# Fitting a minibinder to a MerR family regulator

The binder covers a mostly helical surface on its target, a MerR family transcriptional regulator from Nitrosomonadaceae. Leucines and isoleucines form a nonpolar strip along this surface, bordered by charged and polar side chains.

The target sequence, which may be one domain of the protein, is: MMTGESEREAGGQDQPHGPKLSGVILDEEHLLTLTEISQACSVQTGYIIELVDEGLLTPESGPEISPGEAPHFWRFTGAQMRRARRASRLQVDLGINLAGVALALQLLDEIEALRERLEALDRANRTWED

The starting binder, with 80 residues and three helices, is: MSEEERKIREYREEIRQLNSILARKLRSASPEQRARAVRQVNEQYDQLEKVLDDSSASFDDFEKAFAAFKYNLLRLIEEL

Modelled complex:
């Protein structure tokens, strides 16, 4: 019988607890393809390719073979899906040009990072016991 | 540089400053203060998301939503 030694890496904060899309473990395991991220954002794949070309999205795996054929090999996290969705809203619905979209996405990234930090601090404080 | 780009750049700088101050103050904040901060920031972020999800919103609506988010961060910092 194995003496399963539990490892407590779960104490870190890089492990979401929940469901796939909002807290999905997208950092390392279930990445989205170009088609999947386009469908999730209700945009054409050409739009996603444009965001990557402009530096607004950075695929996780990067091109391992050739830049010319890279789009089909790209993989995207859920965070990058949310970023692409935000880019589409800012550009198509709010009428912001692409340079402004880039800055707005960075602003939103900074706000989301604040939220995550606050939630981590609050969880540690709530203490808990169960 | 367009006005939109310049305004958003200023907003980013303001948010970075406020984030730094808030993080420092929350390290010594009470549990009740931290819980309130989480609630308020989540509520304000949700309001910002509603503007982003509103296909009829304009850049001016985005600016108003961001201004409200910033104002509430400032209030939170002042209460700490």
């Amino acid at each position: 019988m194995m003496t399963g030694e539990s490892e407590r890496e779960a104490g870190g904060q890089d492990q979401p607890h929940g469901p796939k899309l909002s807290g999905v473990i997208l950092d390392e395991e279930h990445l989205l393809t170009l088609t999947e991220i386009s469908q999730a954002c209700s945009v054409q794949t050409g739009y996603i390719i444009e965001l990557v070309d402009e530096g607004l999205l950075t695929p996780e795996s990067g091109p391992e073979i050739s830049p010319g054929e890279a789009p089909h090999f790209w993989r995207f996290t859920g965070a990058q899906m949310r970023r692409a969705r935000r880019a589409s809203r800012l550009q198509v619905d709010l009428g912001i040009n692409l340079a402004g979209v880039a800055l707005a996405l960075q602003l939103l990234d900074e706000i989301e990072a604040l939220r995550e930090r606050l939630e981590a601090l609050d969880r540690a404080n709530r203490t808990w016991e169960d | 540089m367009s006005e939109e780009e310049r305004k958003i750049r200023e907003y980013r700088e303001e948010i970075r400053q406020l984030n730094s101050i808030l993080a420092r103050k929350l390290r010594s904040a009470s549990p009740e203060q931290r819980a309130r901060a989480v609630r308020q920031v989540n509520e304000q972020y949700d309001q910002l998301e509603k503007v982003l999800d509103d296909s009829s919103a304009s850049f001016d609506d985005f600016e108003k939503a961001f201004a409200a988010f910033k104002y509430n961060l400032l209030r939170l910092i002042e209460e700490l």

All structures here are predictions, and every binding outcome is inferred from them, with nothing measured. Each variant is compared with the parent sequence, meaning the best design up to that point.

## 1. A35S/S58T

Q: What happens when the binder takes two small swaps, A35S/S58T?

A: The pair is computed to be neutral, so the parent sequence stays. Binder position 35, in the second helix, only grazes target Asp122 as either alanine or serine. Loop position 58 likewise remains at the fringe of target Leu94.

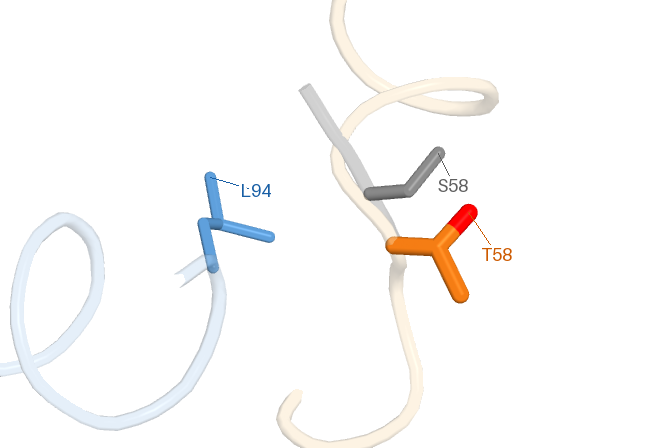
S58T beside target Leu94, with the old side chain in gray, the new one in orange and the target in blue. In every panel, a dashed line is a polar contact in that particular model; a bond that most other predictions lack is treated as absent in the text.

## 2. N19W

Q: How does a tryptophan in the first helix, N19W, fare?

A: It makes little computed difference and is not kept. Binder Asn19 hydrogen bonds to the backbone of target Glu110 and rests against Leu114. Tryptophan instead lies across target Leu114, Arg115 and Leu118, while binder Leu22 loses its contact with target Leu114. The gains and losses may cancel.

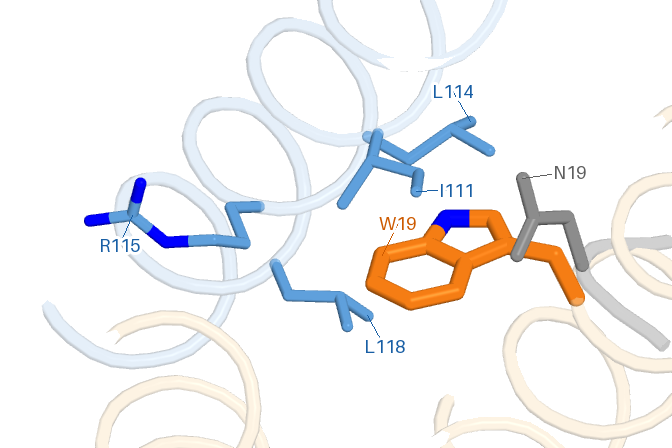
N19W with target Ile111, Leu114, Arg115 and Leu118, the old binder overlaid on the new pose.

## 3. L52D

Q: What does L52D do in the second helix?

A: This swap is computed to be strongly unfavorable and is dropped. Binder Leu52 nestles against target Arg86, Leu90 and Leu108, whereas the variant cannot be placed reliably. Burying a carboxylate beside leucines probably costs more than the nearby arginine could repay.

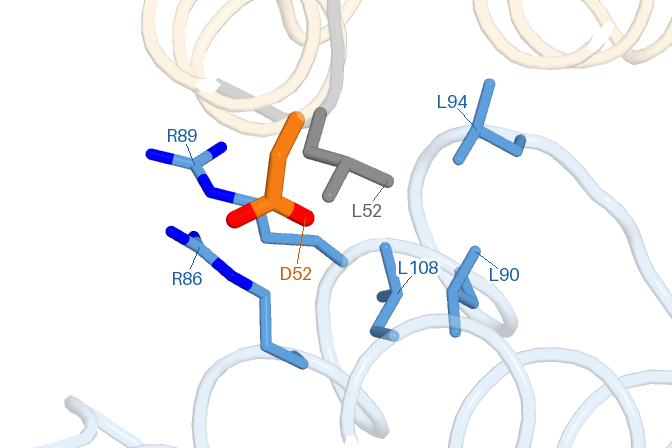
L52D overlaid on the earlier pose, with target Arg86, Arg89, Leu90, Leu94 and Leu108.

## 4. L48H

Q: And L48H, one turn earlier in that helix?

A: Histidine is computed to be unfavorable, so leucine stays. Binder Leu48 only brushes target Leu108 and Ile111, yet replacing it leaves the binding pose uncertain. Such light contact does not explain the result, though the leucine may support the binder's own core.

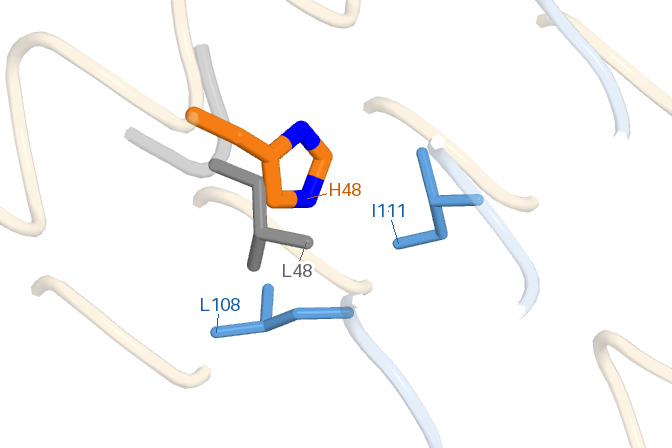
L48H beside target Leu108 and Ile111.

## 5. F62Q

Q: What follows from F62Q, which trades a ring for an amide in the third helix?

A: The computed effect is strongly unfavorable, and the parent sequence stands. Binder Phe62 leans on target Leu94, and with glutamine no dependable pose emerges. This nonpolar patch seems to need a hydrophobic partner.

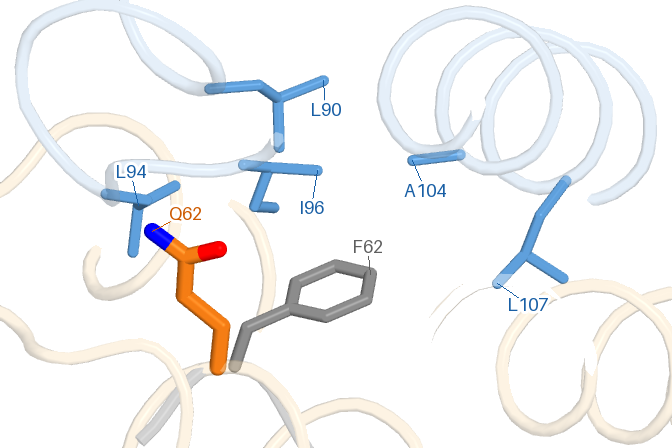
F62Q overlaid on the earlier pose, with target Leu90, Leu94, Ile96, Ala104 and Leu107.

## 6. A35H/E49D

Q: How does the second helix respond to A35H/E49D?

A: The variant is computed to be neutral and is set aside. Binder His35 hydrogen bonds to target Asp122, which alanine hardly reaches, and binder Tyr45 gains a hydrogen bond to target Glu112. Binder Asp49 preserves the salt bridge to target Arg86 but lacks the longer glutamate's packing, possibly offsetting those gains.

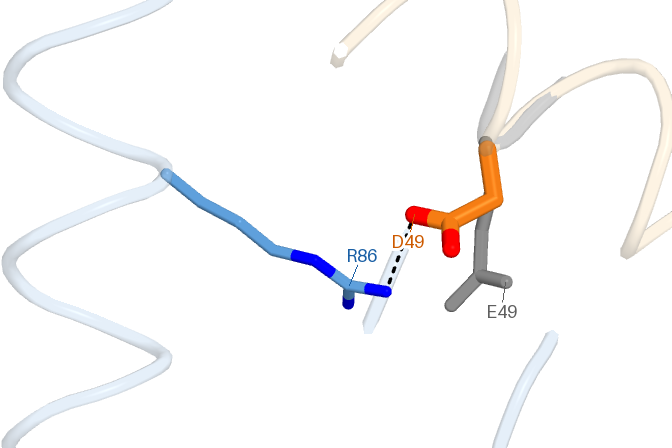
E49D beside target Arg86.

## 7. F66K/F69L

Q: What if F66K/F69L replaces two rings in the third helix?

A: Predicted binding is about the same, and neither swap is kept. Binder Leu69 covers target Ile111 as phenylalanine does, but binder Lys66 gives up the contact with target Leu107. Binder Tyr11 now meets that leucine, and binder Asp46 forms a salt bridge with target Arg115, which may compensate.

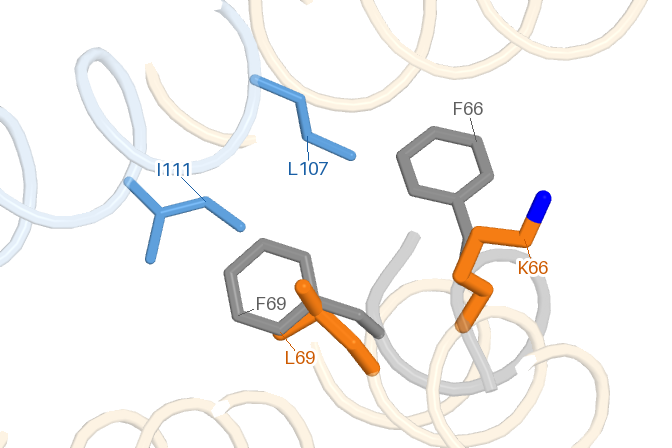
F66K/F69L with target Leu107 and Ile111.

## 8. E5L/F66G

Q: Where does E5L/F66G, spanning the first and third helices, leave the design?

A: Together the swaps are computed to be unfavorable and are discarded. Binder Glu5 lies against target Ala99, Gly100 and Leu103, and binder Phe66 against target Leu107. The variant has no trustworthy pose. Glycine removes a side chain and may loosen its helix, but either swap could be responsible.

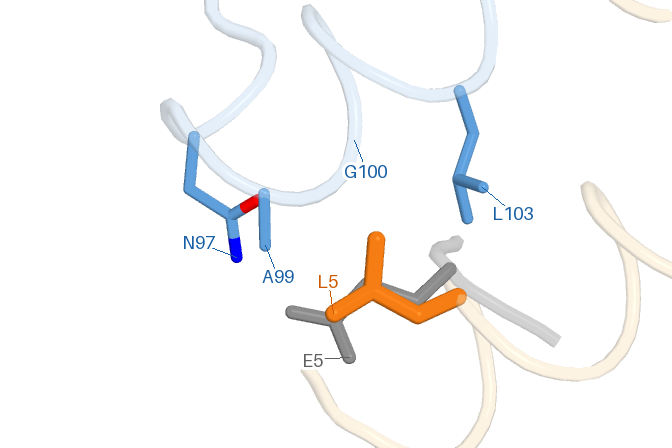
E5L overlaid on the earlier pose, with target Asn97, Ala99, Gly100 and Leu103.

## 9. V38N

Q: What comes of putting an amide in the second helix with V38N?

A: V38N is computed to be favorable, and this variant becomes the parent sequence. Binder Val38 sits against target Leu118, Glu119 and Asp122, but its side chain cannot hydrogen bond. Asparagine still meets the leucine and hydrogen bonds to both acidic residues, including the backbone of Glu119, which likely suits this polar border better. Nearby, binder Asn42 trades its bond to target Glu119 for packing against Arg115, and binder Tyr45 bonds to target Glu112.

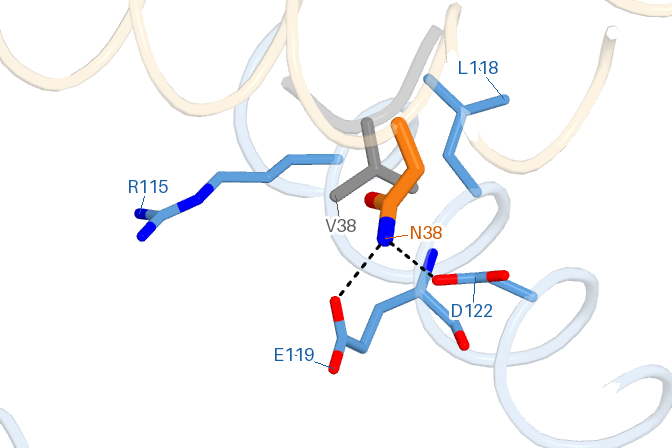
V38N with target Arg115, Leu118, Glu119 and Asp122.

## 10. R12S

Q: How does R12S, a shorter side chain in the first helix, compare?

A: It is computed to be unfavorable, so arginine remains. Binder Arg12 stretches along target Gln106, Leu107 and Glu110, hydrogen bonding to the glutamine and forming a salt bridge with the glutamate. Serine appears too short for that role and only skims the surface. A salt bridge from binder Asp53 to target Arg86 also disappears.

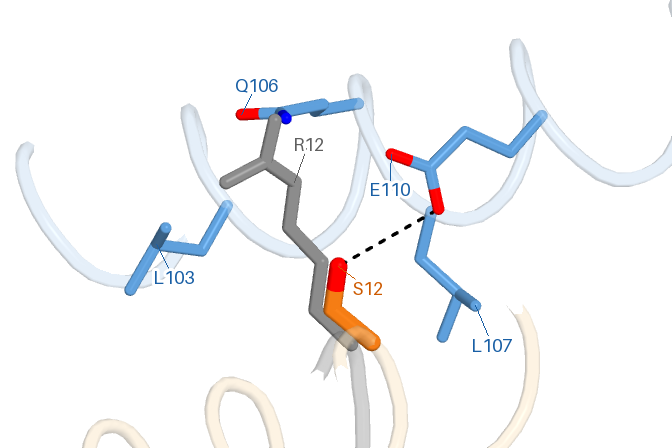
R12S with target Leu103, Gln106, Leu107 and Glu110.

## 11. E5K

Q: What does the charge reversal E5K do near the binder's amino terminus?

A: The reversal is computed to be strongly unfavorable and is not adopted. In the current parent sequence, binder Glu5 hydrogen bonds to target Asn97 and fits against Ala99 and Gly100. Lysine rests on target Leu103 instead, and contacts shift far along the interface. An acid may be better suited here, since the start of a target helix tends to attract negative charge.

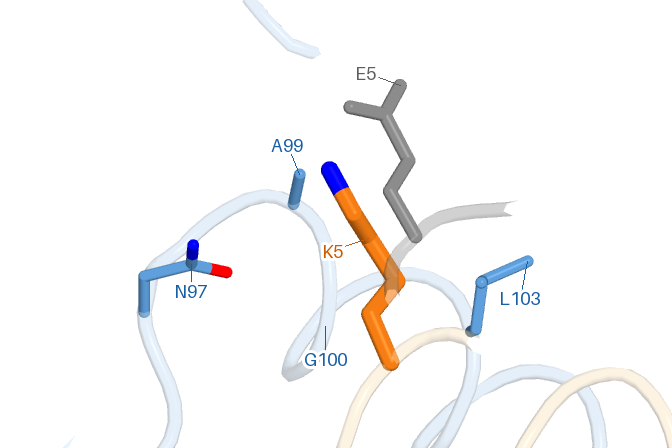
E5K with target Asn97, Ala99, Gly100 and Leu103.

## 12. E4N/N42F

Q: What is the effect of E4N/N42F, in the first and second helices?

A: Its computed effect is strongly unfavorable, leaving the parent sequence in place. Binder position 4 stays loosely near target Ile96, and binder Phe42 meets target Arg115 as asparagine does. However, binder Asn38 loses its hydrogen bond to target Asp122, and binder Ile8 and Phe66 lose some packing. The bulky ring may disturb the fit, though the swaps cannot be judged separately.

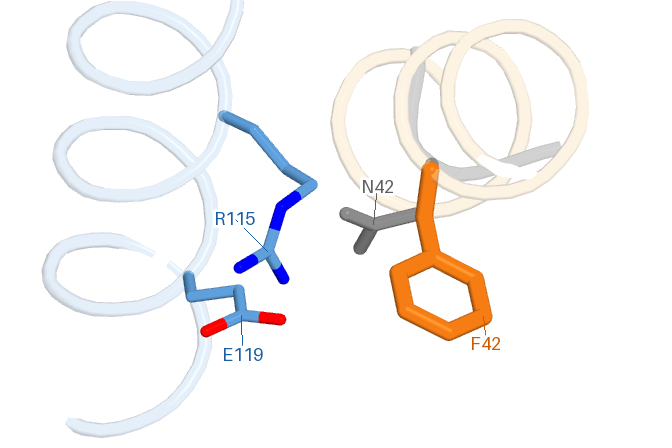
N42F with target Arg115 and Glu119.

## 13. E5D

Q: What happens when E5D keeps the charge but shortens the side chain?

A: Aspartate is computed to be strongly unfavorable, and glutamate stays. Binder Asp5 makes only glancing contact with target Asn97, Ala99, Gly100 and Leu103, without glutamate's hydrogen bond or close fit. Taken with E5K, this suggests that the position needs reach as well as suitable chemistry.

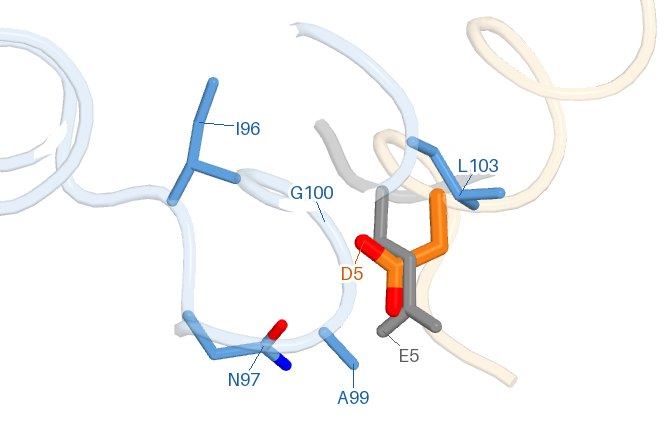
E5D with target Ile96, Asn97, Ala99, Gly100 and Leu103.

## 14. I8L/R16S

Q: How does the first helix take I8L/R16S?

A: The pair is computed to be favorable and joins V38N in the parent sequence. Binder Leu8 retains isoleucine's contacts with target Gly100 and Ala104 but not those with Ile96 and Leu103. Binder Ser16 gives up arginine's salt bridge to target Glu110, while binder Arg34 comes to rest on target Asn125. These changes are mostly losses and do not explain the gain, nor can either swap be credited alone.

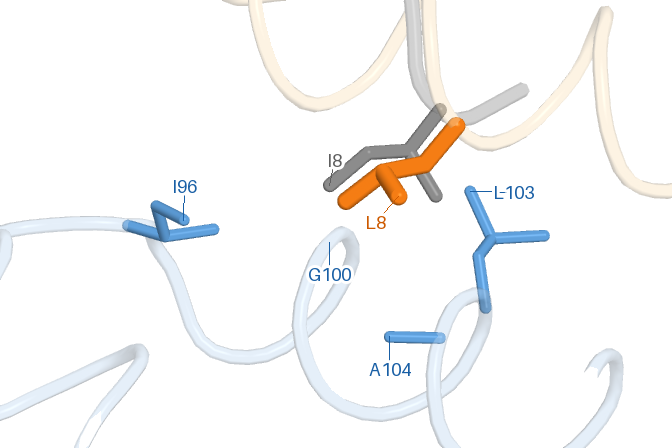
I8L with target Ile96, Gly100, Leu103 and Ala104.

## 15. A67V

Q: What does A67V do in the third helix?

A: Valine is computed to be neutral and is not carried forward. Neither side chain at binder position 67 touches the target consistently. Packing gained by binder Ile15 and Leu73 may balance that lost by binder Arg34, Phe62 and Phe66.

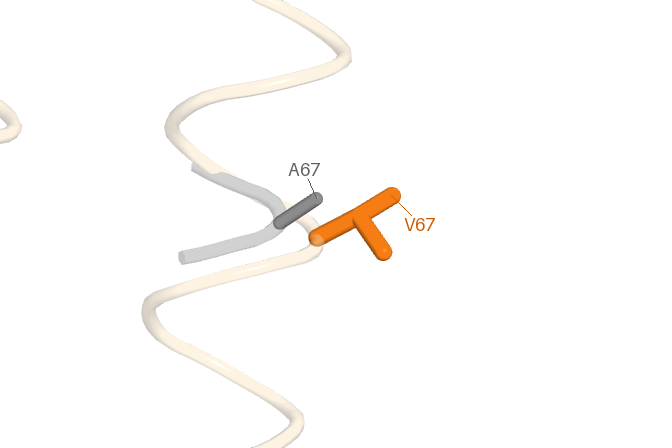
A67V, with no target residue close enough to draw.

## 16. R12S/A35R

Q: What results when R12S/A35R removes an arginine from the first helix and adds one to the second?

A: The combination is computed to be unfavorable and is dropped. Binder Ser12 again forfeits the hydrogen bond to target Gln106 and the salt bridge to Glu110. Binder Arg35, like alanine, hardly engages target Asp122. Given its earlier result alone, R12S is the likelier cause.

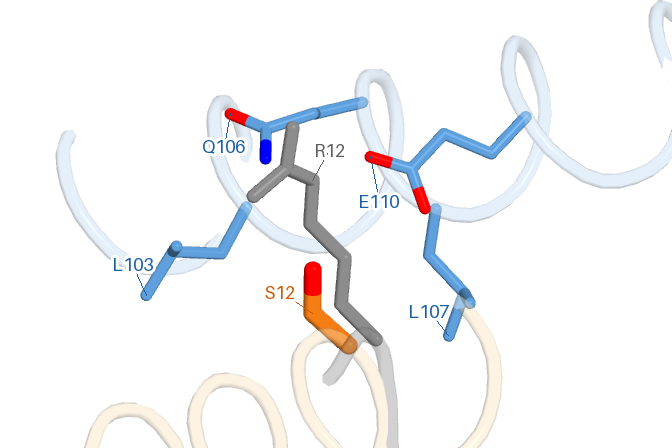
R12S with target Leu103, Gln106, Leu107 and Glu110.

## What this target wants from a binder

The best design carries I8L/R16S/V38N and is computed to be far more favorable than the start, with a confidently predicted interface.

Its sequence is: MSEEERKLREYREEISQLNSILARKLRSASPEQRARANRQVNEQYDQLEKVLDDSSASFDDFEKAFAAFKYNLLRLIEEL

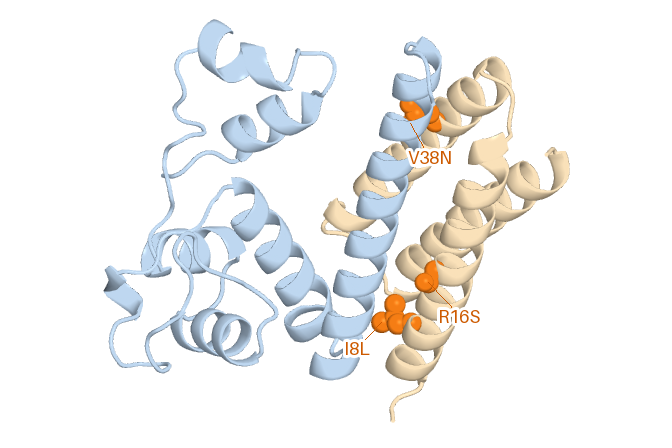
The final complex, with the target in pale blue, the binder in pale orange and the I8L/R16S/V38N side chains as orange spheres.

The predictions favor hydrophobic cover for the target's nonpolar strip, especially binder Leu52 and Phe62 around target Leu90, Leu94 and Leu108, with binder Leu48 close by. Binder positions 66 and 69 seem more forgiving, since they accept lysine and leucine together.

Along the borders, the predictions favor polar side chains that reach their partners: binder Glu5 for target Asn97, binder Arg12 for target Gln106 and Glu110, and binder Asn38 for target Glu119 and Asp122. Binder Leu8 and Ser16 are favored as a pair, so a salt bridge is not always worth preserving.

The models argue against polar replacements at binder positions 48, 52 and 62, against shortening Glu5 or reversing its charge, and against trimming Arg12 to serine. They also disfavor E5L/F66G and E4N/N42F as combinations.